# Substitutions in a minibinder against Stage III sporulation protein AG

The target was Stage III sporulation protein AG from Blautia, and the sequence used may represent a single domain of it. Its site was mainly helical, with leucine, alanine and phenylalanine side chains among glutamates and glutamines, and took in neighbouring loop and strand residues.

Target sequence: MQSPETEGSGEKQQLERELEELLRQVEGIGEIRVMLTLEEENNSIYASESGGTKVAGVLIAAQGADDLTVVQNIQEAVQALFQVEAHKIKVMKMK

Starting minibinder, 65 residues: PPLELEEIREAIRAAVEFLRAARRRRIGTQEALAAAIRELRAFRRYNGSGGPLRDFFRALAERLQ

Co-folded model of the target and the binder:
Amino acid sequence: MQSPETEGSGEKQQLERELEELLRQVEGIGEIRVMLTLEEENNSIYASESGGTKVAGVLIAAQGADDLTVVQNIQEAVQALFQVEAHKIKVMKMK
Amino acid sequence: PPLELEEIREAIRAAVEFLRAARRRRIGTQEALAAAIRELRAFRRYNGSGGPLRDFFRALAERLQ
């Protein structure tokens, strides 16, 4: 255990692996790597909506990401699952 | 409002099981995923972020019959 306050980073890595497993099930995707950026809500004016950690960005590198249909499916899946806007999702081709 | 990380993890796990069911039924996984995501967006718009996503994907998988 590197730090007692990195509990969120352990969850981040688990999410990355699980999203990789999901996308690996999709036809046309070969090797894949997911990297998440998490952000904590601090000093929120919504005190009644006490903030948890949220996904601030998603970077996906995948073999097969030169097919626009595959890229669109990945983007839409991540948007719906994570409830993030499209501009926070980056999908790039992996050799 | 942002989702809790555990809700996202449960949704992903259920989606994996849904896609595995689609593969066993010889349904294209790109097509299955696209359809499921459209219904998930409608589900969340109606029920908010707190809906039981495991039950959602299970019900969707049963419709593959």

All structures and binding effects were computed rather than measured, and they may be mistaken.

In the starting design, binder helix 1 laid I12, A15, V16 and L19 against target L22, while its R9 and R13 formed salt bridges with target E18. Binder helix 2 ran from the target loop at V26 and E27, past target A77 and A80, to target Q83. Each step altered the binder and was compared with the working design, the best one up to that point.

## Helix 2 and the polar margins

The first step, L33->F/R44->S, left predicted binding about the same and was not kept. Binder L33 had rested on target A77, and the larger phenylalanine also reached target V26 and N73. Binder R44 had hydrogen-bonded to the backbone of target A80 and leaned on target Q83, whereas the short serine made no lasting contact. Binder Q30 also lost its bond to the target E27 backbone. Gains and losses may have cancelled, or each may have mattered little.

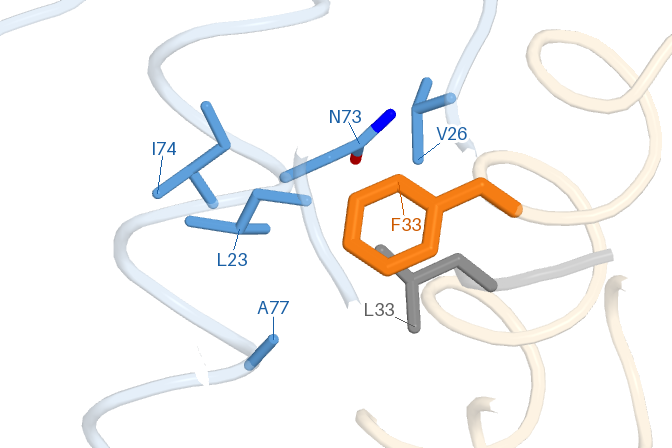
Binder L33->F near target V26, N73 and A77, with the old side chain in gray, the new one in orange and target residues in blue. Each close-up shows one of several predicted models, with close polar atoms joined by dashes; the text follows the consensus of the predictions, so the two can differ.

L3->V/R23->K was predicted to be harmless but no improvement, and the starting design stayed. In the binder's N-terminal loop, valine met target Q83 as leucine had. Lysine preserved both the positive charge and the hydrogen bond to target Q25, so these conservative substitutions left the local chemistry much as it was.

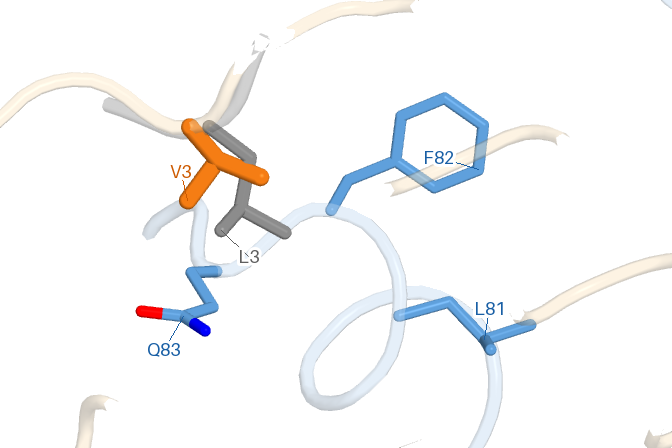
Binder L3->V beside target L81, F82 and Q83.

With Q30->I/R44->I, predicted binding was far weaker, and the pair was dropped. Binder Q30 and R44 had hydrogen-bonded to the target backbone at E27 and A80, respectively, which isoleucine side chains cannot do. The variant could not be placed reliably on the target, so its contacts were unknown, and this step alone could not assign the loss to either substitution.

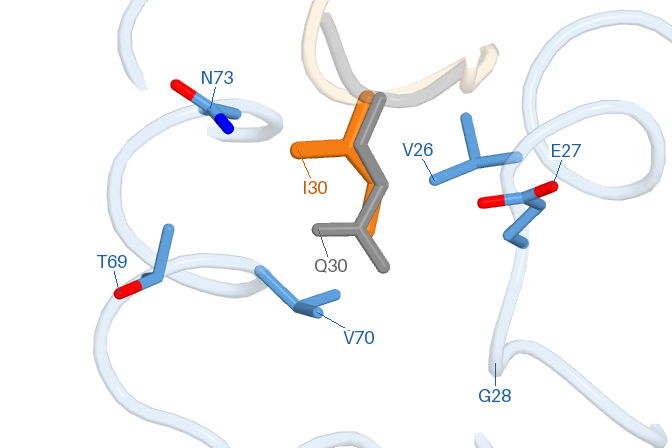
Binder Q30->I with target V26, E27, T69 and N73.

A34->R was expected to leave affinity about unchanged and was not adopted. Both alanine and arginine only grazed target N73, suggesting that this helix 2 position had room for a long, charged side chain but offered it no partner.

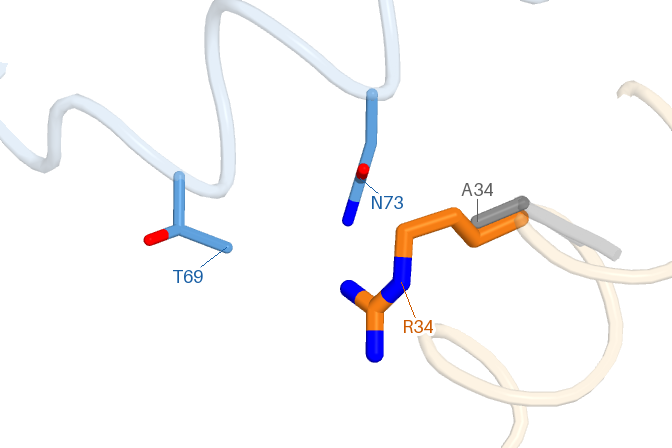
Binder A34->R near target T69 and N73.

## Helix 1 against target L22 and Q25

The predicted effect of L19->Y/S49->N was strongly negative, and neither substitution was retained. Binder L19 had lain against target L22 and Q25, while binder S49, in a loop, scarcely reached target Q83. No dependable bound arrangement emerged for the variant. A bulky tyrosine may have fitted poorly against the target helix, although the asparagine's part was not tested separately.

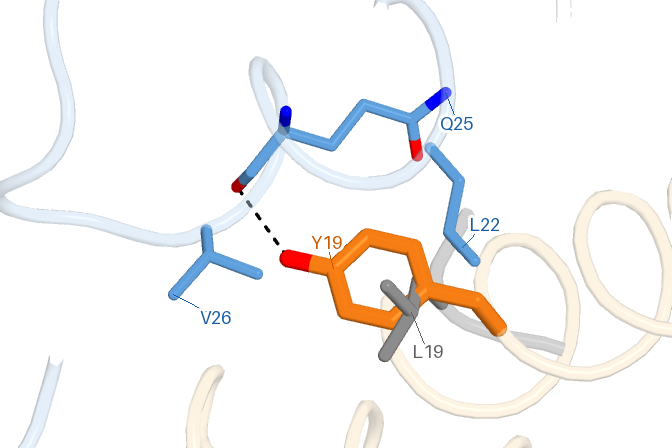
Binder L19->Y facing target L22, Q25 and V26.

V16->R had a neutral predicted effect and was set aside. Arginine kept the valine's contact with target L22 and added target E21, while binder R23 lost its hydrogen bond to target Q25. The hydrocarbon stem of arginine could plausibly stand in for a small nonpolar side chain here.

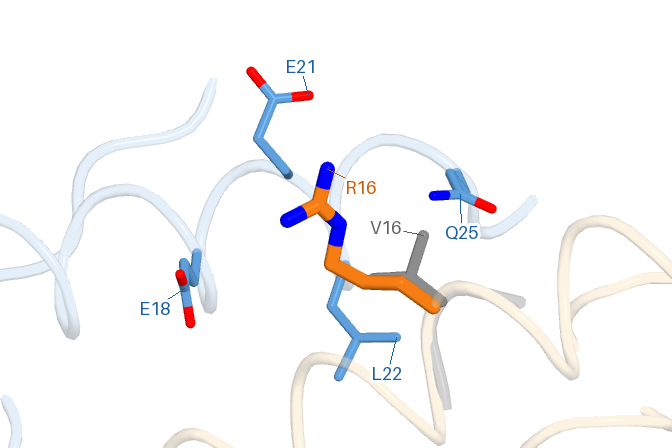
Binder V16->R among target E18, E21, L22 and Q25.

After R23->Q, predicted binding was essentially unchanged, so arginine stayed. Its hydrogen bond to target Q25 disappeared in the variant, and the shorter glutamine found no consistent partner. That bond therefore appeared dispensable, as is common for polar contacts that compete with water.

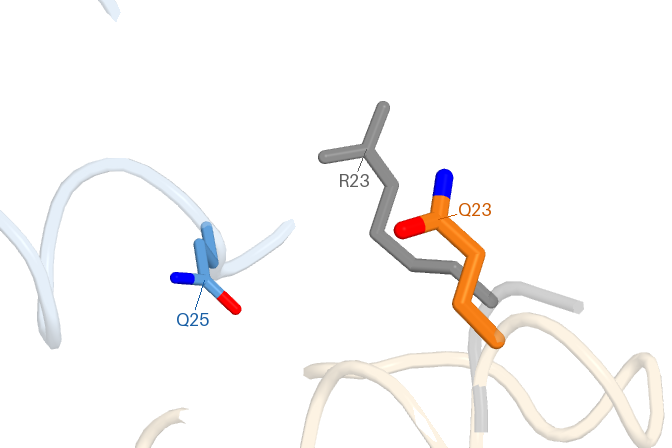
Binder R23->Q next to target Q25.

## The nonpolar centre and the adjoining loop

A15->M was expected to enhance affinity, and this variant became the working design. Alanine had touched only target L22, whereas the longer, flexible methionine spanned target L22 and L81, on separate helices. Binder I12 and L40 also gained contact with target L81, although some contacts lapsed, including that of binder I12 with target F82. Better filling of the nonpolar space between the target leucines was a likely reason for the gain.

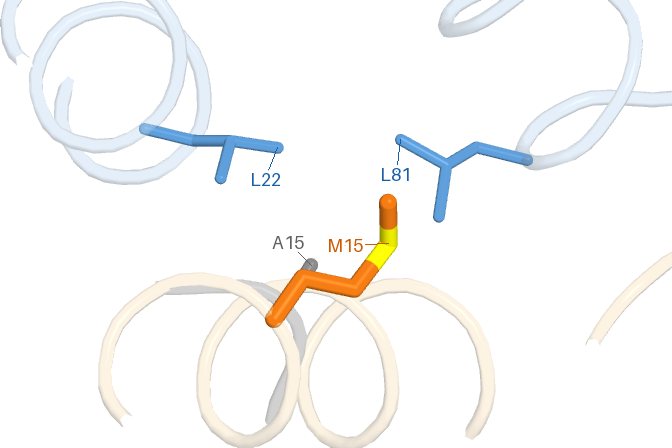
Binder A15->M with target L22 and L81.

I37->D was predicted to be very harmful and was rejected. The isoleucine, on binder helix 2, had covered target E76 and A77, and the aspartate variant gave no trustworthy model of the complex. The substitution probably both removed nonpolar cover from target A77 and brought a negative charge close to that of target E76.

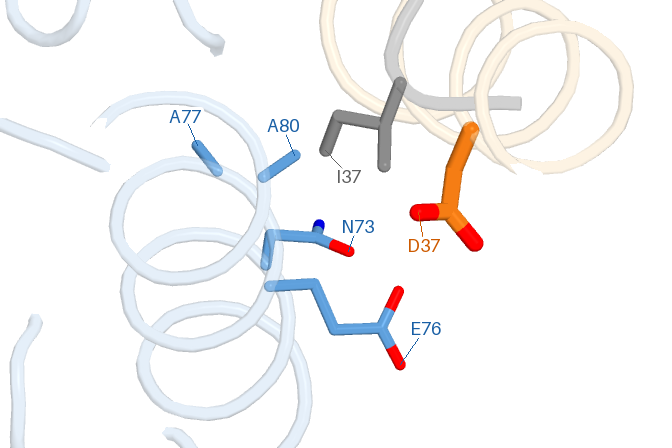
Binder I37->D, overlaid on the earlier design's pose, with target N73, E76, A77 and A80.

L19->I/S49->L made little difference to predicted binding and was not carried forward. In the working design, binder L19 rested on target Q25, while isoleucine only skimmed target L22, Q25 and V26. Neither serine nor leucine at binder position 49 engaged the target steadily. Position 19 thus seemed to tolerate looser contact from a side chain of the same size, consistent with bulk having been the difficulty in the tyrosine variant.

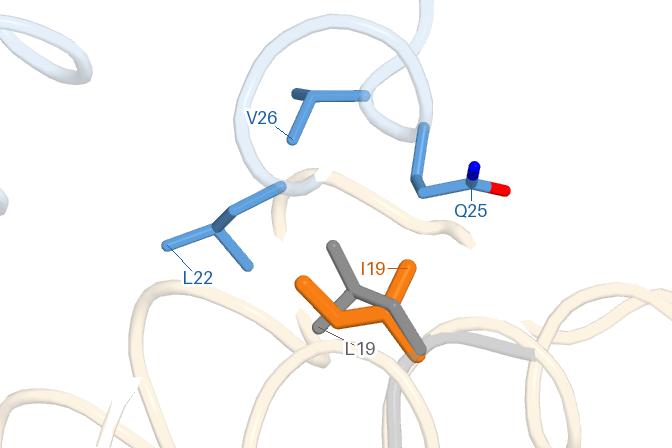
Binder L19->I alongside target L22, Q25 and V26.

The M15->F/R23->Y variant was expected to be a much weaker binder and was discarded. Phenylalanine contacted target L22 and L81, as methionine had, and tyrosine gave up an already marginal contact with target Q25. Elsewhere, binder T29 lost hydrogen bonding to target E27. A rigid ring at position 15 may have shifted the binder enough to disturb that loop contact, but the tyrosine could also have contributed.

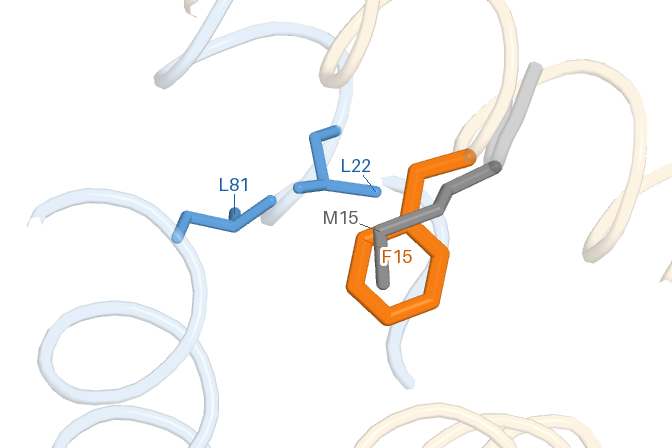
Binder M15->F beside target L22 and L81.

For Q30->T the predicted effect was neutral, and glutamine remained. It had lain along target V26 and E27 and bonded to the latter's backbone, whereas the shorter threonine only brushed these residues and target T69 and N73. The bond therefore seemed unnecessary, and its loss alone was unlikely to explain the earlier result with Q30->I/R44->I.

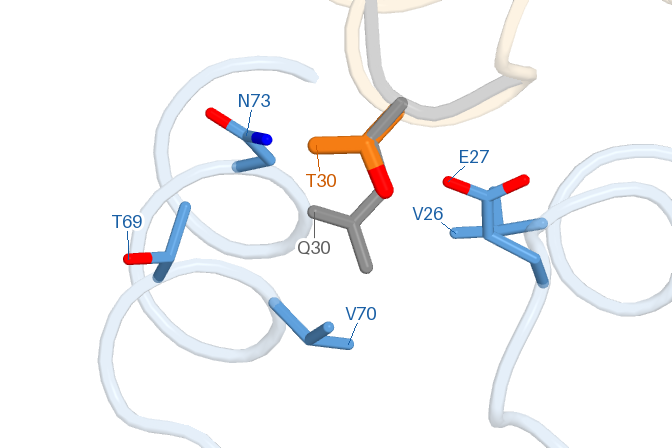
Binder Q30->T amid target V26, E27, T69, V70 and N73.

L33->V was expected to reduce affinity sharply, so leucine was kept. It had sat against target V26, which the shorter valine hardly reached. Binder M15 also lost contact with target L81, and binder T29 lost its bond to the target Q25 backbone. Since phenylalanine had been tolerated here in a paired substitution, position 33 appeared to need sufficient reach as well as nonpolar character.

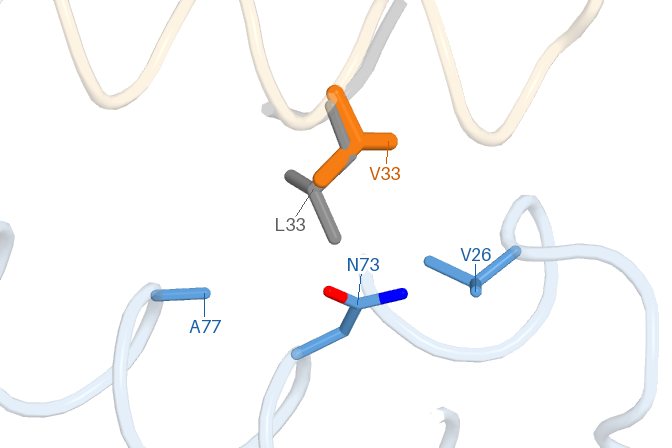
Binder L33->V near target V26, N73 and A77.

## The edge at target Q83

With R44->I/F57->R, predicted binding was far stronger, and both substitutions joined M15 in the working design. Isoleucine gave up the arginine's hydrogen bonds to target Q83 and the target A80 backbone but stayed against Q83. Binder P2 gained contact with target Q83, the backbone of binder L3 hydrogen-bonded to it, and binder L19 regained target L22, while binder M15 lost target L81.

Position 57, on binder helix 3, had no stable target contact as either phenylalanine or arginine, so any effect there was presumably indirect. The smaller side chain at position 44 may have let the binder's N-terminal loop settle on target Q83. However, R44->I had also appeared in the strongly unfavorable pair with Q30->I, and neither it nor F57->R was tried alone, so the gain could be credited only to the combination.

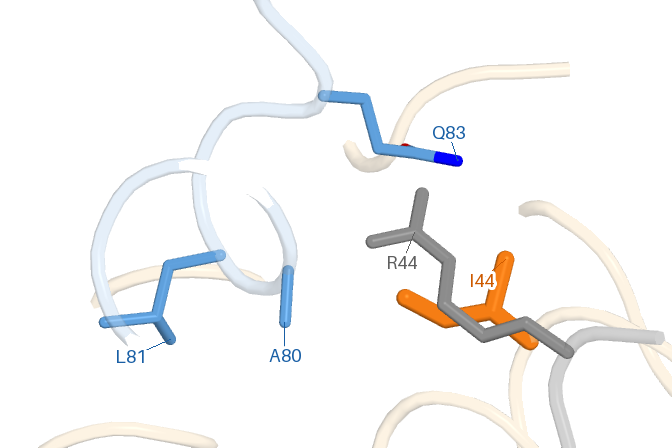
Binder R44->I with target A80, L81 and Q83.

## The middle and N-terminal end of helix 1

M15->W had a large negative predicted effect, and methionine was retained. Methionine had been touching target L22, and tryptophan extended to target A77 and L81 as well. At the same time, binder L33 traded target V26 for A77, binder P2 left target Q83, and binder R23 lost its bond to target Q25. The large ring system probably crowded the centre of the interface, adding local contact at the expense of the surrounding fit.

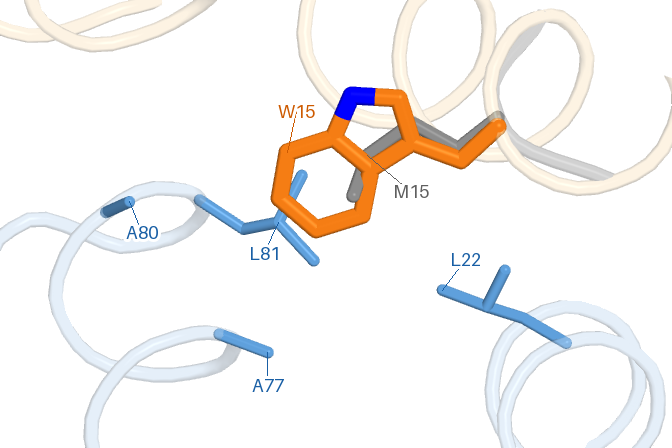
Binder M15->W among target L22, A77, A80 and L81.

E6->D was predicted to be neither helpful nor harmful, and the working design stood. Neither residue held a persistent contact with the target, and the substitution shortened the side chain while preserving its negative charge.

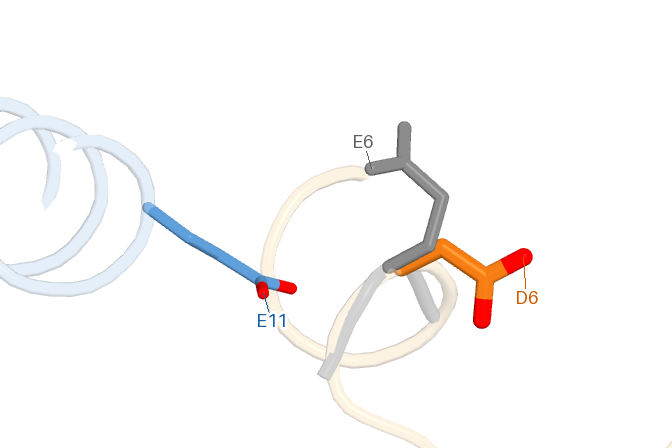
Binder E6->D near target E11.

## The whole interface

The best design overall carried A15->M/R44->I/F57->R. It was expected to be a far stronger binder than the starting design, and its interface was modelled with confidence.

Final sequence: PPLELEEIREAIRAMVEFLRAARRRRIGTQEALAAAIRELRAFIRYNGSGGPLRDFRRALAERLQ

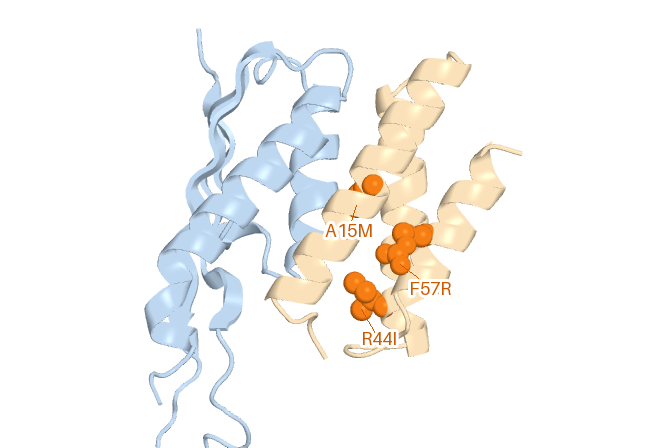
The final complex, with the target in pale blue, the binder in pale orange and the side chains that differ from the start as orange spheres.

The predictions favored a binder that covered target L22, V26, A77, L81 and F82 with aliphatic side chains, here I8, I12, M15, V16 and L19 on helix 1 and L33, I37 and L40 on helix 2. Binder position 15 did best with flexible methionine, position 33 with at least the reach of leucine, and position 37 with nonpolar isoleucine. At the edge near target Q83, they favored binder I44 when accompanied by R57 away from the interface.

Around this centre, binder R9 and R13 paired with target E18, binder R20 with target E21, and binder R41 with target E76, while binder T29 hydrogen-bonded to target Q25 and E27. These positions were never substituted, so their importance was inferred from the model alone. The hydrogen bonds of binder R23 and Q30 appeared individually expendable.

The predictions argued against tryptophan at binder position 15, valine at 33 and aspartate at 37. Less certainly, because they appeared only in pairs, they also disfavored phenylalanine at 15, tyrosine at 19 and isoleucine at 30.